The target is the molybdopterin synthase sulfur carrier subunit from Nitrospirota.

Target sequence: MAQVKLFGMLKTLVAGVNILDMPLADGAQVKDLVDALYVQYPTLGELLRQKKVVVSVNQEIAHWETTLAESDEIALLPPFAGGA

Starting antibody Fv, with each chain numbered sequentially: VH: QVQLQQSDAELVKPGASVKISCKASGYDFDYIRMHWVKQKPEQGLEWIGYIDTSNGGTKYNEKFKGKATLTADKSSSTAYMQLNSLTSEDSAVYFCKMGLAGYWGQGTTLTVSS VL: DIVMTQSQKFMSTSLGNRVSVTCKASQNVGELLAWFQQKPGQSPKTLIYSASKRVSGVPDRFTGSGSGTDFTLTINNVQSEDLAEYFCQQTKSSPYTFGGGTKLEIK

In silico complex, binder last:
Amino acid sequence: MAQVKLFGMLKTLVAGVNILDMPLADGAQVKDLVDALYVQYPTLGELLRQKKVVVSVNQEIAHWETTLAESDEIALLPPFAGGA
Amino acid sequence: QVQLQQSDAELVKPGASVKISCKASGYDFDYIRMHWVKQKPEQGLEWIGYIDTSNGGTKYNEKFKGKATLTADKSSSTAYMQLNSLTSEDSAVYFCKMGLAGYWGQGTTLTVSS
Amino acid sequence: DIVMTQSQKFMSTSLGNRVSVTCKASQNVGELLAWFQQKPGQSPKTLIYSASKRVSGVPDRFTGSGSGTDFTLTINNVQSEDLAEYFCQQTKSSPYTFGGGTKLEIK
């Protein structure tokens, strides 16, 4: 199970949970994680698809094609205040 | 509201090829992993493969290598599956499907008949 | 290939009852299993993914359980609109294989 950490207001989009346990298929990528989050949490998934929520993998901004391992540190970071 | 709209039913002769389309709307096509599934009443559901619409990367069920070819066109937000050298065993309903737990197209019925 | 087996091809029940649809994998798939509902004349609809995680908008009377090789979809308080065929699919490794389906009939 990979752990997906949520920060700030994002927790309200998943009923207050700050960590989601996500099983990963063989060869899973960030895009697969986003698709899974979309079907369970549509508001969070939509923000991810609009790139209003940043995905971090091992403390680096991840690309959608980034391959995931269950040992990876995965974080979802909220949008910044005051921006466009 | 994500929608996957597939092309109309096809009636084709053995030995021909067909290209089934799946147009996505209500979602950013650039990051879709589009899966394709075959359904026959007595044989159930079979996973054919997927295409990553961002870069054209594919993965196939070994059973369908050489039978199916998956492509995508970002400019029209459309994924395609071409089926070659058709036989009666290829008669089925074919679905496109977005993601692991995502939305399904309405299906395209293919009938291969002499 | 991982073989997915749904040993019950047909089930019949009455409104309000509880039914359980089973699915067995030939190899350990962890929790990487999805359940689909297909009503007559329609395309499949995803109900459950990751063995127990309900898709948004799916009624809570649908629950998934199990891990490894043995999985169950439970439908509590069966409603008339639950008349459908139910399929499992392992999502651990390609080819992502499906079970043979279980048709649920409502009396």

All the structures and effects described here are computed predictions, and none has been confirmed by experiment.

The first mutant combines light E31→T, V55→A and T91→S, one change in each light-chain CDR, and predicted affinity falls. Neither it nor the starting Fv can be placed reliably on the target, so there are no contacts to reason from. The starting design remains the incumbent, the best so far.

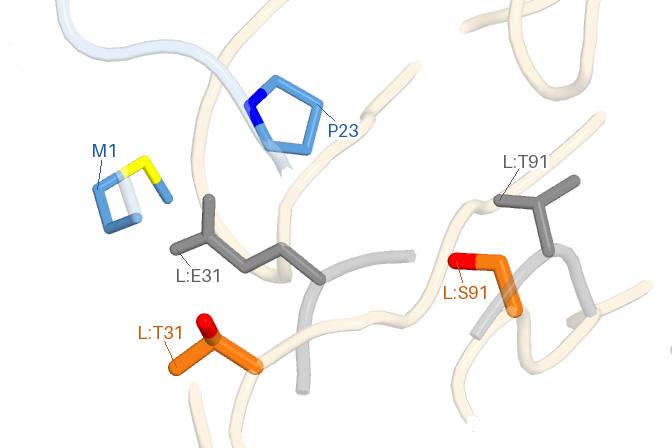
Light E31→T and T91→S near target M1 and P23, with old side chains in gray, new ones in orange and target residues in blue. In every panel, a dashed line is a polar contact in that particular model; only those that persist from model to model count as bonds in the text.

Light Y96→R, in CDR-L3, is predicted to weaken binding. An aromatic ring gives way to a flexible, positively charged side chain, but the docking is uncertain with either residue, and the loss has no clear structural explanation. The tyrosine stays.

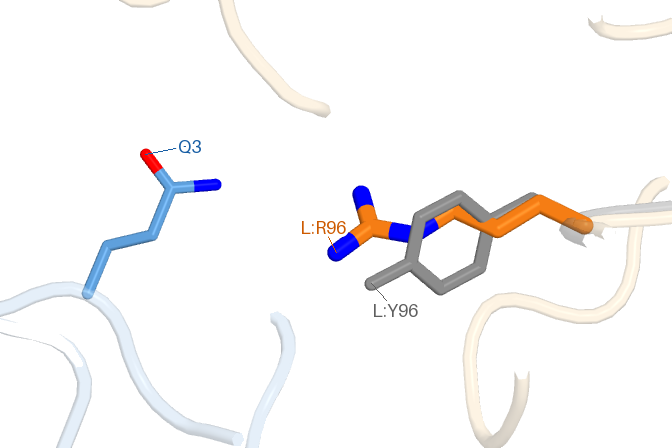
Light Y96→R with target Q3, the old binder laid onto the new pose.

With heavy R33→S, heavy L100→F and light L32→G together, predicted affinity drops below that of the starting design. The changes remove a charge from CDR-H1, enlarge a hydrophobic residue in CDR-H3 and strip a side chain from CDR-L1. There is still no trustworthy binding mode in which to judge them, and none is kept.

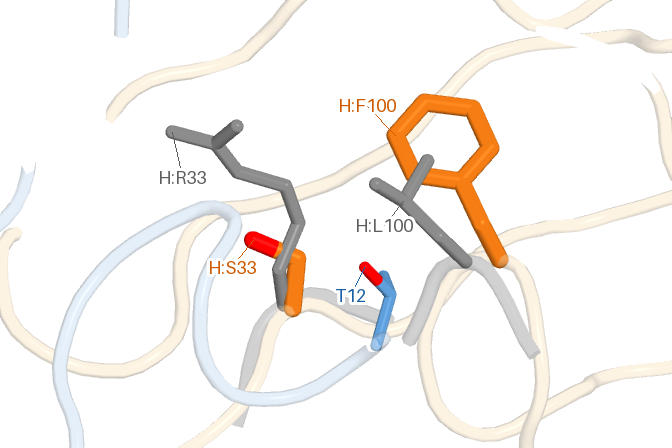
Heavy R33→S and L100→F with target T12, the old binder superimposed on the new pose.

Light S50→W, in CDR-L2, is predicted to strengthen binding greatly. The Fv now settles into a well-defined position, with the tryptophan lying against target M22, P23 and A36. These residues come from a strand, a loop and a helix, and together offer a nonpolar patch that an indole can span and a serine cannot. Covering that patch probably gives the antibody the anchor it lacks with serine. This mutant becomes the incumbent.

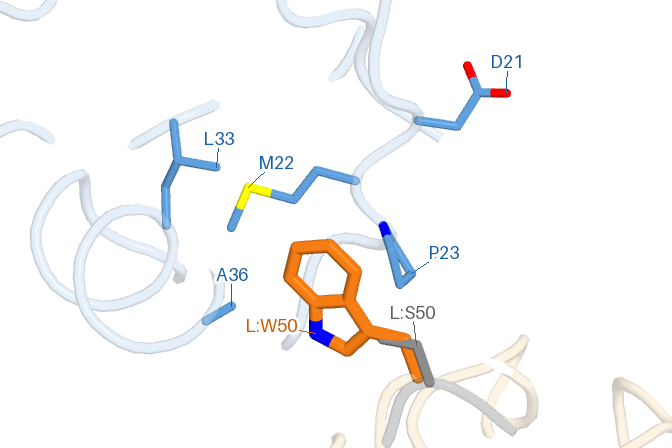
Light S50→W among target D21, M22, P23, L33 and A36.

Next comes light L32→N in CDR-L1, and predicted affinity rises. The leucine rests on target P23, L24 and A25. Asparagine keeps the contacts with P23 and A25 and adds hydrogen bonds to the target backbone at L24 and A25, while light K92 gains its own bond to the backbone of target L24. Although this target loop has nonpolar side chains, its main chain is accessible, and an amide seems to suit it better than a hydrocarbon of similar size. The change is carried forward.

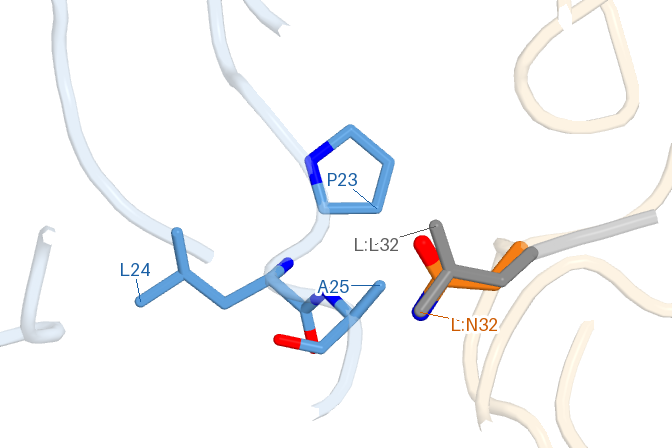
Light L32→N beside target P23, L24 and A25.

Heavy S54→R, in CDR-H2, makes predicted affinity fall sharply. The serine forms a hydrogen bond with target E65, and with arginine the complex no longer has a dependable pose. One might expect arginine to pair well with a glutamate, but it is much longer than serine, and the positive charge of target K31 is also nearby. Crowding or repulsion could be responsible. The incumbent keeps its serine.

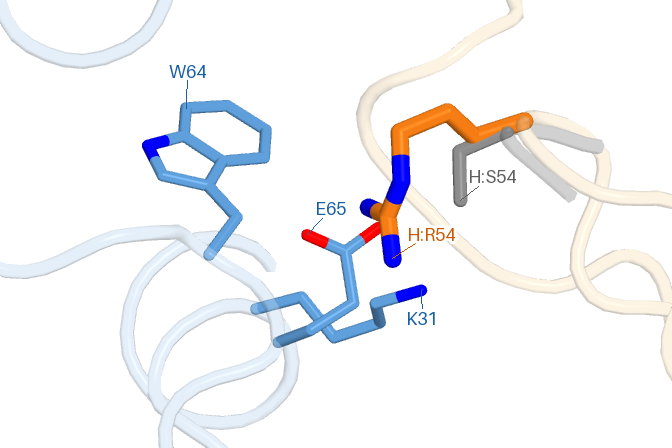
Heavy S54→R with target K31, W64 and E65, the mutant laid onto the incumbent's pose.

The combination of heavy Y31→F, light Y49→I and light K53→N is predicted to strengthen binding. Heavy residue 31 sits against target W64 with or without its hydroxyl. At light 49, a framework position, tyrosine contacts target A36, whereas isoleucine reaches both A36 and Q40. Light N53 retains the lysine's contact with target Q40 and adds a hydrogen bond to it. Closer engagement of that glutamine is a plausible source of the gain, though the three changes cannot be credited separately. All three pass into the incumbent.

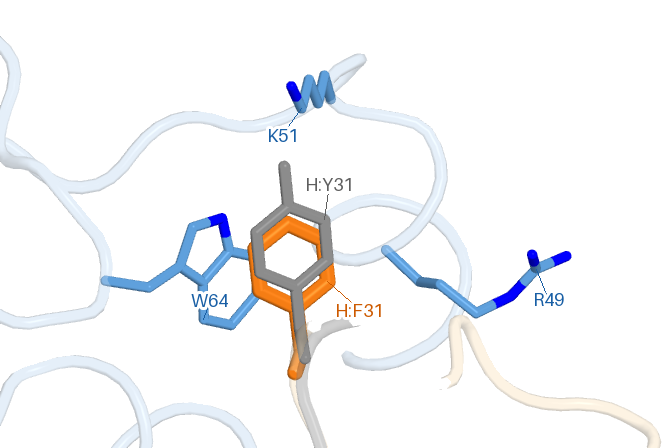
Heavy Y31→F with target R49, K51 and W64.

Heavy D28→G leaves predicted affinity about where it is. Aspartate and glycine alike only graze target R49, so no well-formed salt bridge appears to be at stake. Neighbouring heavy Y27 loses its hydrogen bond to target D35 without an evident net cost. The incumbent stands.

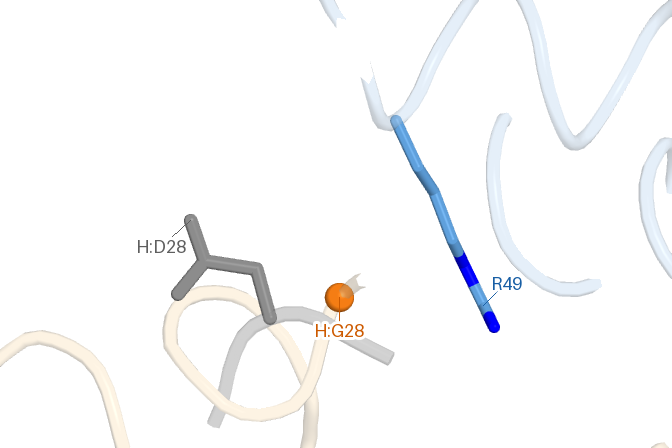
Heavy D28→G near target R49.

A mutant carrying heavy N55→S, heavy G99→Y and light E31→K is predicted to bind about as well as the incumbent. Heavy 55 has no consistent partner in either form, and light 31 lies against target M1 and P23 whichever charge it bears. The visible difference is in CDR-H3, where a glycine that skims target D35 becomes a tyrosine resting on target D32. Heavy L100 picks up target D32 and A36, and heavy A101 picks up target D35, while heavy Y103 lets go of target V39. The added packing brings no net advantage, and the set is not adopted.

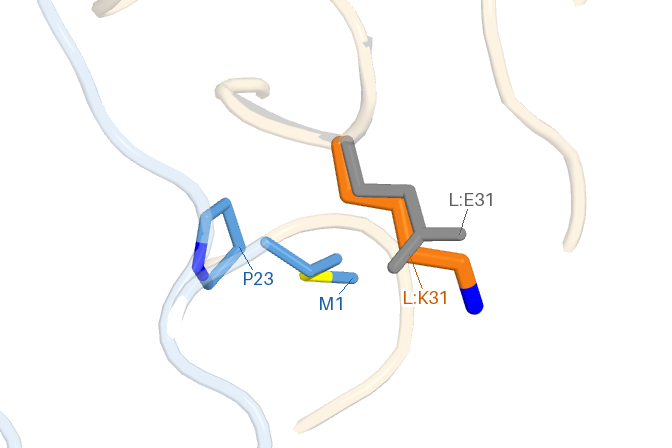
Light E31→K beside target M1 and P23.

Heavy G26→D holds predicted affinity steady. The glycine brushes target Y38 and R49, but the aspartate makes no lasting contact, even with the arginine that might attract it. Elsewhere, heavy M98 comes against target Y38, and the hydrogen bonds from heavy Y27 to target D35 and from heavy S54 to target K31 disappear. These shifts may offset one another or simply matter little. Glycine is retained.

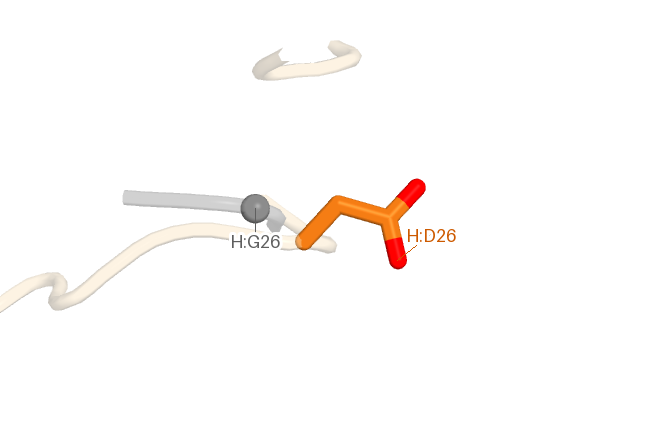
Heavy G26→D, with no target residue close enough to be drawn.

Heavy Y27→W, heavy Y103→I and light E31→M together make no appreciable difference to predicted binding. The tryptophan gives up the tyrosine's hydrogen bond to target D35, keeps target Y38 and R49, and extends to V34 and W64. The isoleucine loses the hold that heavy Y103 has on target Y38 and V39, and light M31 touches the same target M1 and P23 as the glutamate. The backbone of heavy V2 gains a hydrogen bond to target Y38, while heavy S54 loses its bond to target K31 and light N53 its packing against target Q40. It looks like an even exchange, and the incumbent is unchanged.

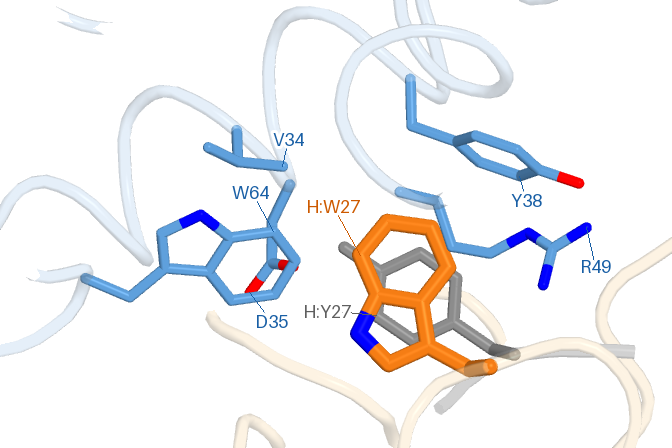
Heavy Y27→W among target V34, D35, Y38, R49 and W64.

Light K92→Y, in CDR-L3, is predicted to be roughly neutral. The lysine makes a salt bridge with target D26 and a hydrogen bond to the backbone of target L24. Tyrosine replaces these with packing against target A25 and D26, and the main-chain hydrogen bond to D26 survives. Heavy S54 also loses its bonds to target K31 and E65, and heavy Y103 its contact with target V39. The ring may compensate for the lost polar interactions, but it offers nothing beyond that, so lysine stays.

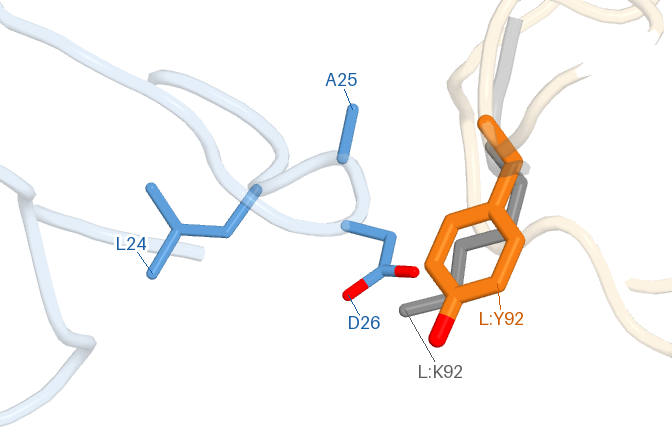
Light K92→Y alongside target L24, A25 and D26.

With light S56→T, in CDR-L2, predicted affinity falls. Both residues make a main-chain hydrogen bond with target V39 and sit against target P42, and the mutant even gains a hydrogen bond from light S93 to target D26. The contacts do not explain why an extra methyl group is unfavorable here. The change is dropped.

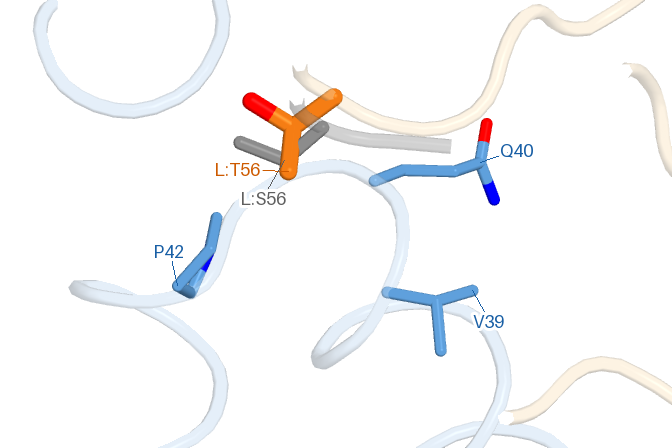
Light S56→T next to target V39, Q40 and P42.

Combining heavy Y27→V, heavy R33→E and light S93→L is predicted to weaken binding severely. The mutant cannot be docked with any certainty, so only the incumbent's contacts offer clues. There, heavy Y27 bonds to target D35 and lies against Y38 and R49, heavy R33 bonds to target Q29 and forms a salt bridge with D32, and light S93 touches target D26. The changes would remove a ring, face one carboxylate with another and put a hydrophobic group beside an acid. The charge reversal is a natural suspect, but any of them could contribute. None is kept.

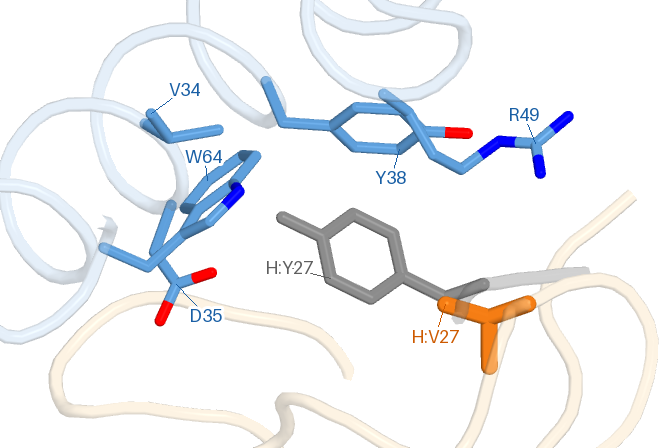
Heavy Y27→V with target V34, D35, Y38, R49 and W64, the mutant placed on the incumbent's pose.

Heavy D28→G, heavy G99→Y and light E31→K now appear in one mutant, and predicted affinity rises. Locally they behave as before: heavy 28 hardly reaches target R49, heavy Y99 settles on target D32, and light 31 stays against target M1 and P23. In CDR-H1, however, heavy Y27 gains packing against target D35, heavy F31 reaches target E65, and heavy R33 adds a hydrogen bond to the backbone of target G27. Against that, heavy Y103 loses target V39 and light N32 loses its bond to the backbone of target A25.

Each of these changes has already appeared in a neutral mutant, the glycine alone and the other two alongside heavy N55→S. Perhaps glycine lets CDR-H1 seat more closely once the tyrosine is present, or perhaps the serine at heavy 55 masks a benefit. The gain belongs to the set, and all three join the incumbent.

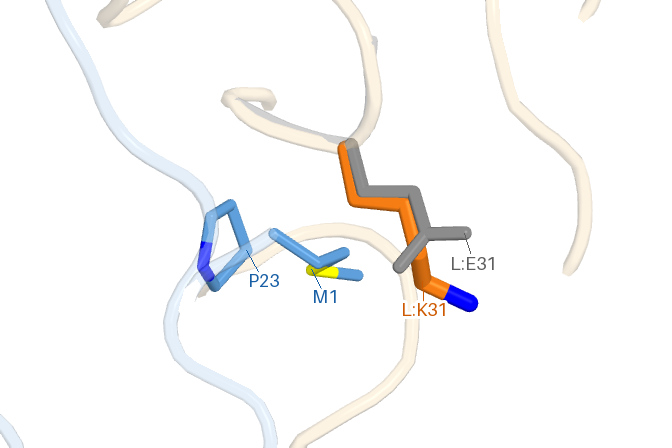
Light E31→K with target M1 and P23.

When heavy Y103→E, light N32→G and light S56→G are made together, predicted affinity falls steeply. No reliable binding mode remains. In the incumbent, heavy Y103 leans on target Y38, light N32 touches target P23 and A25 and bonds to the backbone of L24, and light S56 meets target V39 and P42. Glutamate would put a charge where a ring packs, and the glycines remove contacting side chains and may loosen their loops. Their individual costs are unknown, and all three are discarded.

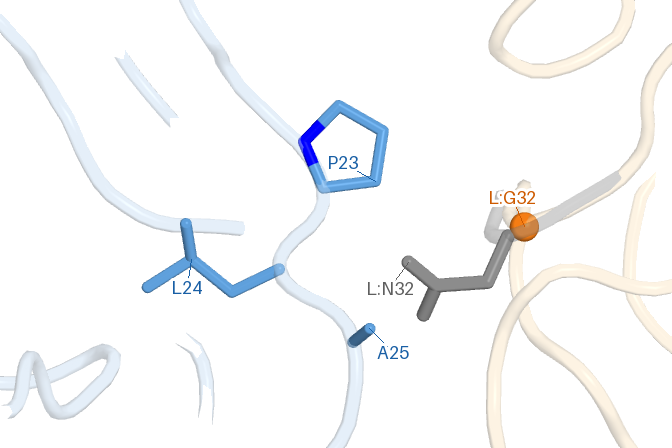
Light N32→G beside target P23, L24 and A25.

Heavy N55→Y, in CDR-H2, lowers predicted affinity. The asparagine is only just in reach of target E65, and the tyrosine finds no regular partner. Heavy Y27 loses its packing against target D35, and heavy F31 comes away from target K31 and E65. Light N32 and K92 regain hydrogen bonds to the target backbone at A25 and L24 respectively, apparently without making up the difference. A bulky ring here may disturb the seating of neighbouring CDR-H1. Asparagine is retained.

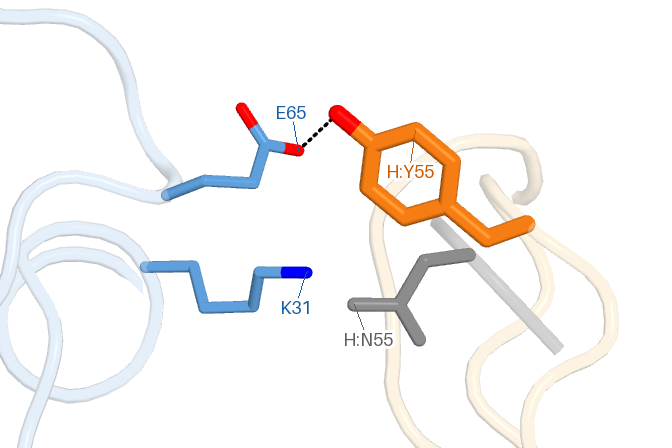
Heavy N55→Y near target K31 and E65.

Light I49→Y, V55→I and K92→R in combination are predicted to weaken binding greatly, and the Fv loses its defined position. In the incumbent, light I49 rests on target A36 and Q40, light V55 on target V39, and light K92 pairs with target D26. One change is a reversion and two are conservative, but each adds bulk, which a close-fitting interface may not accommodate. Tyrosine at light 49 is compatible with a defined pose in earlier designs, so it cannot simply be blamed. The incumbent is kept.

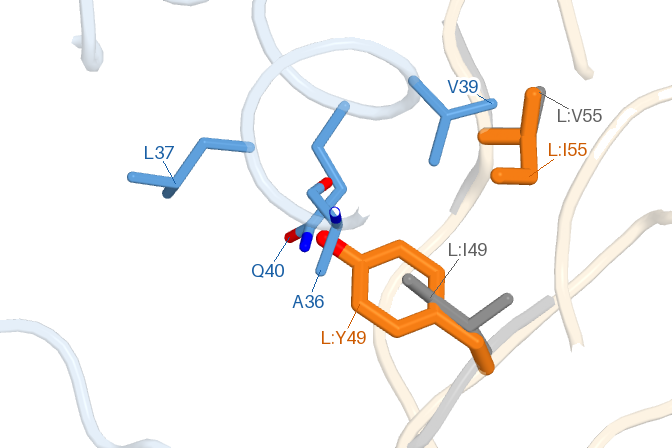
Light I49→Y and V55→I with target A36, L37, V39 and Q40, the mutant laid onto the incumbent's pose.

The best design overall is this last incumbent, predicted to bind far more strongly than the starting Fv. It carries heavy D28→G, Y31→F and G99→Y, with light E31→K, L32→N, Y49→I, S50→W and K53→N.

Final sequence: VH: QVQLQQSDAELVKPGASVKISCKASGYGFDFIRMHWVKQKPEQGLEWIGYIDTSNGGTKYNEKFKGKATLTADKSSSTAYMQLNSLTSEDSAVYFCKMYLAGYWGQGTTLTVSS VL: DIVMTQSQKFMSTSLGNRVSVTCKASQNVGKNLAWFQQKPGQSPKTLIIWASNRVSGVPDRFTGSGSGTDFTLTINNVQSEDLAEYFCQQTKSSPYTFGGGTKLEIK

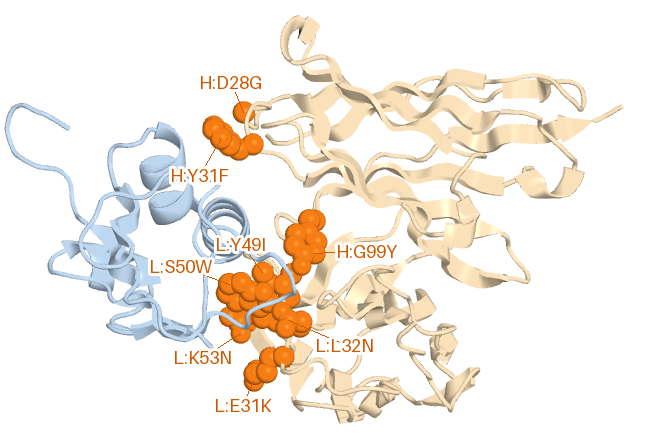
The whole final complex, with the target in pale blue, the binder in pale orange and the side chains that differ from the start as orange spheres.

Against this target, the predictions most clearly favor tryptophan at light 50, covering target M22, P23 and A36, and a small amide at light 32, bonding to the target backbone around L24. Both gains come from single changes. With support only from combinations, they also favor isoleucine at light 49 and asparagine at light 53 around target Q40, phenylalanine at heavy 31 on target W64, and tyrosine at heavy 99 on target D32, the last accompanied by heavy G28 and light K31.

The modelled interface also draws on aromatic rings at heavy 27 and 103 against target Y38, heavy R33 opposite target D32, heavy D52 opposite target K31, and lysine or tyrosine at light 92 beside target D26. The predictions favor keeping small polar residues at heavy 54, heavy 55 and light 56, where each enlargement tried is costly. They also argue against the combinations that put acids at heavy 33 or 103 while trimming other contacting side chains, or that add bulk at light 49, 55 and 92 at once.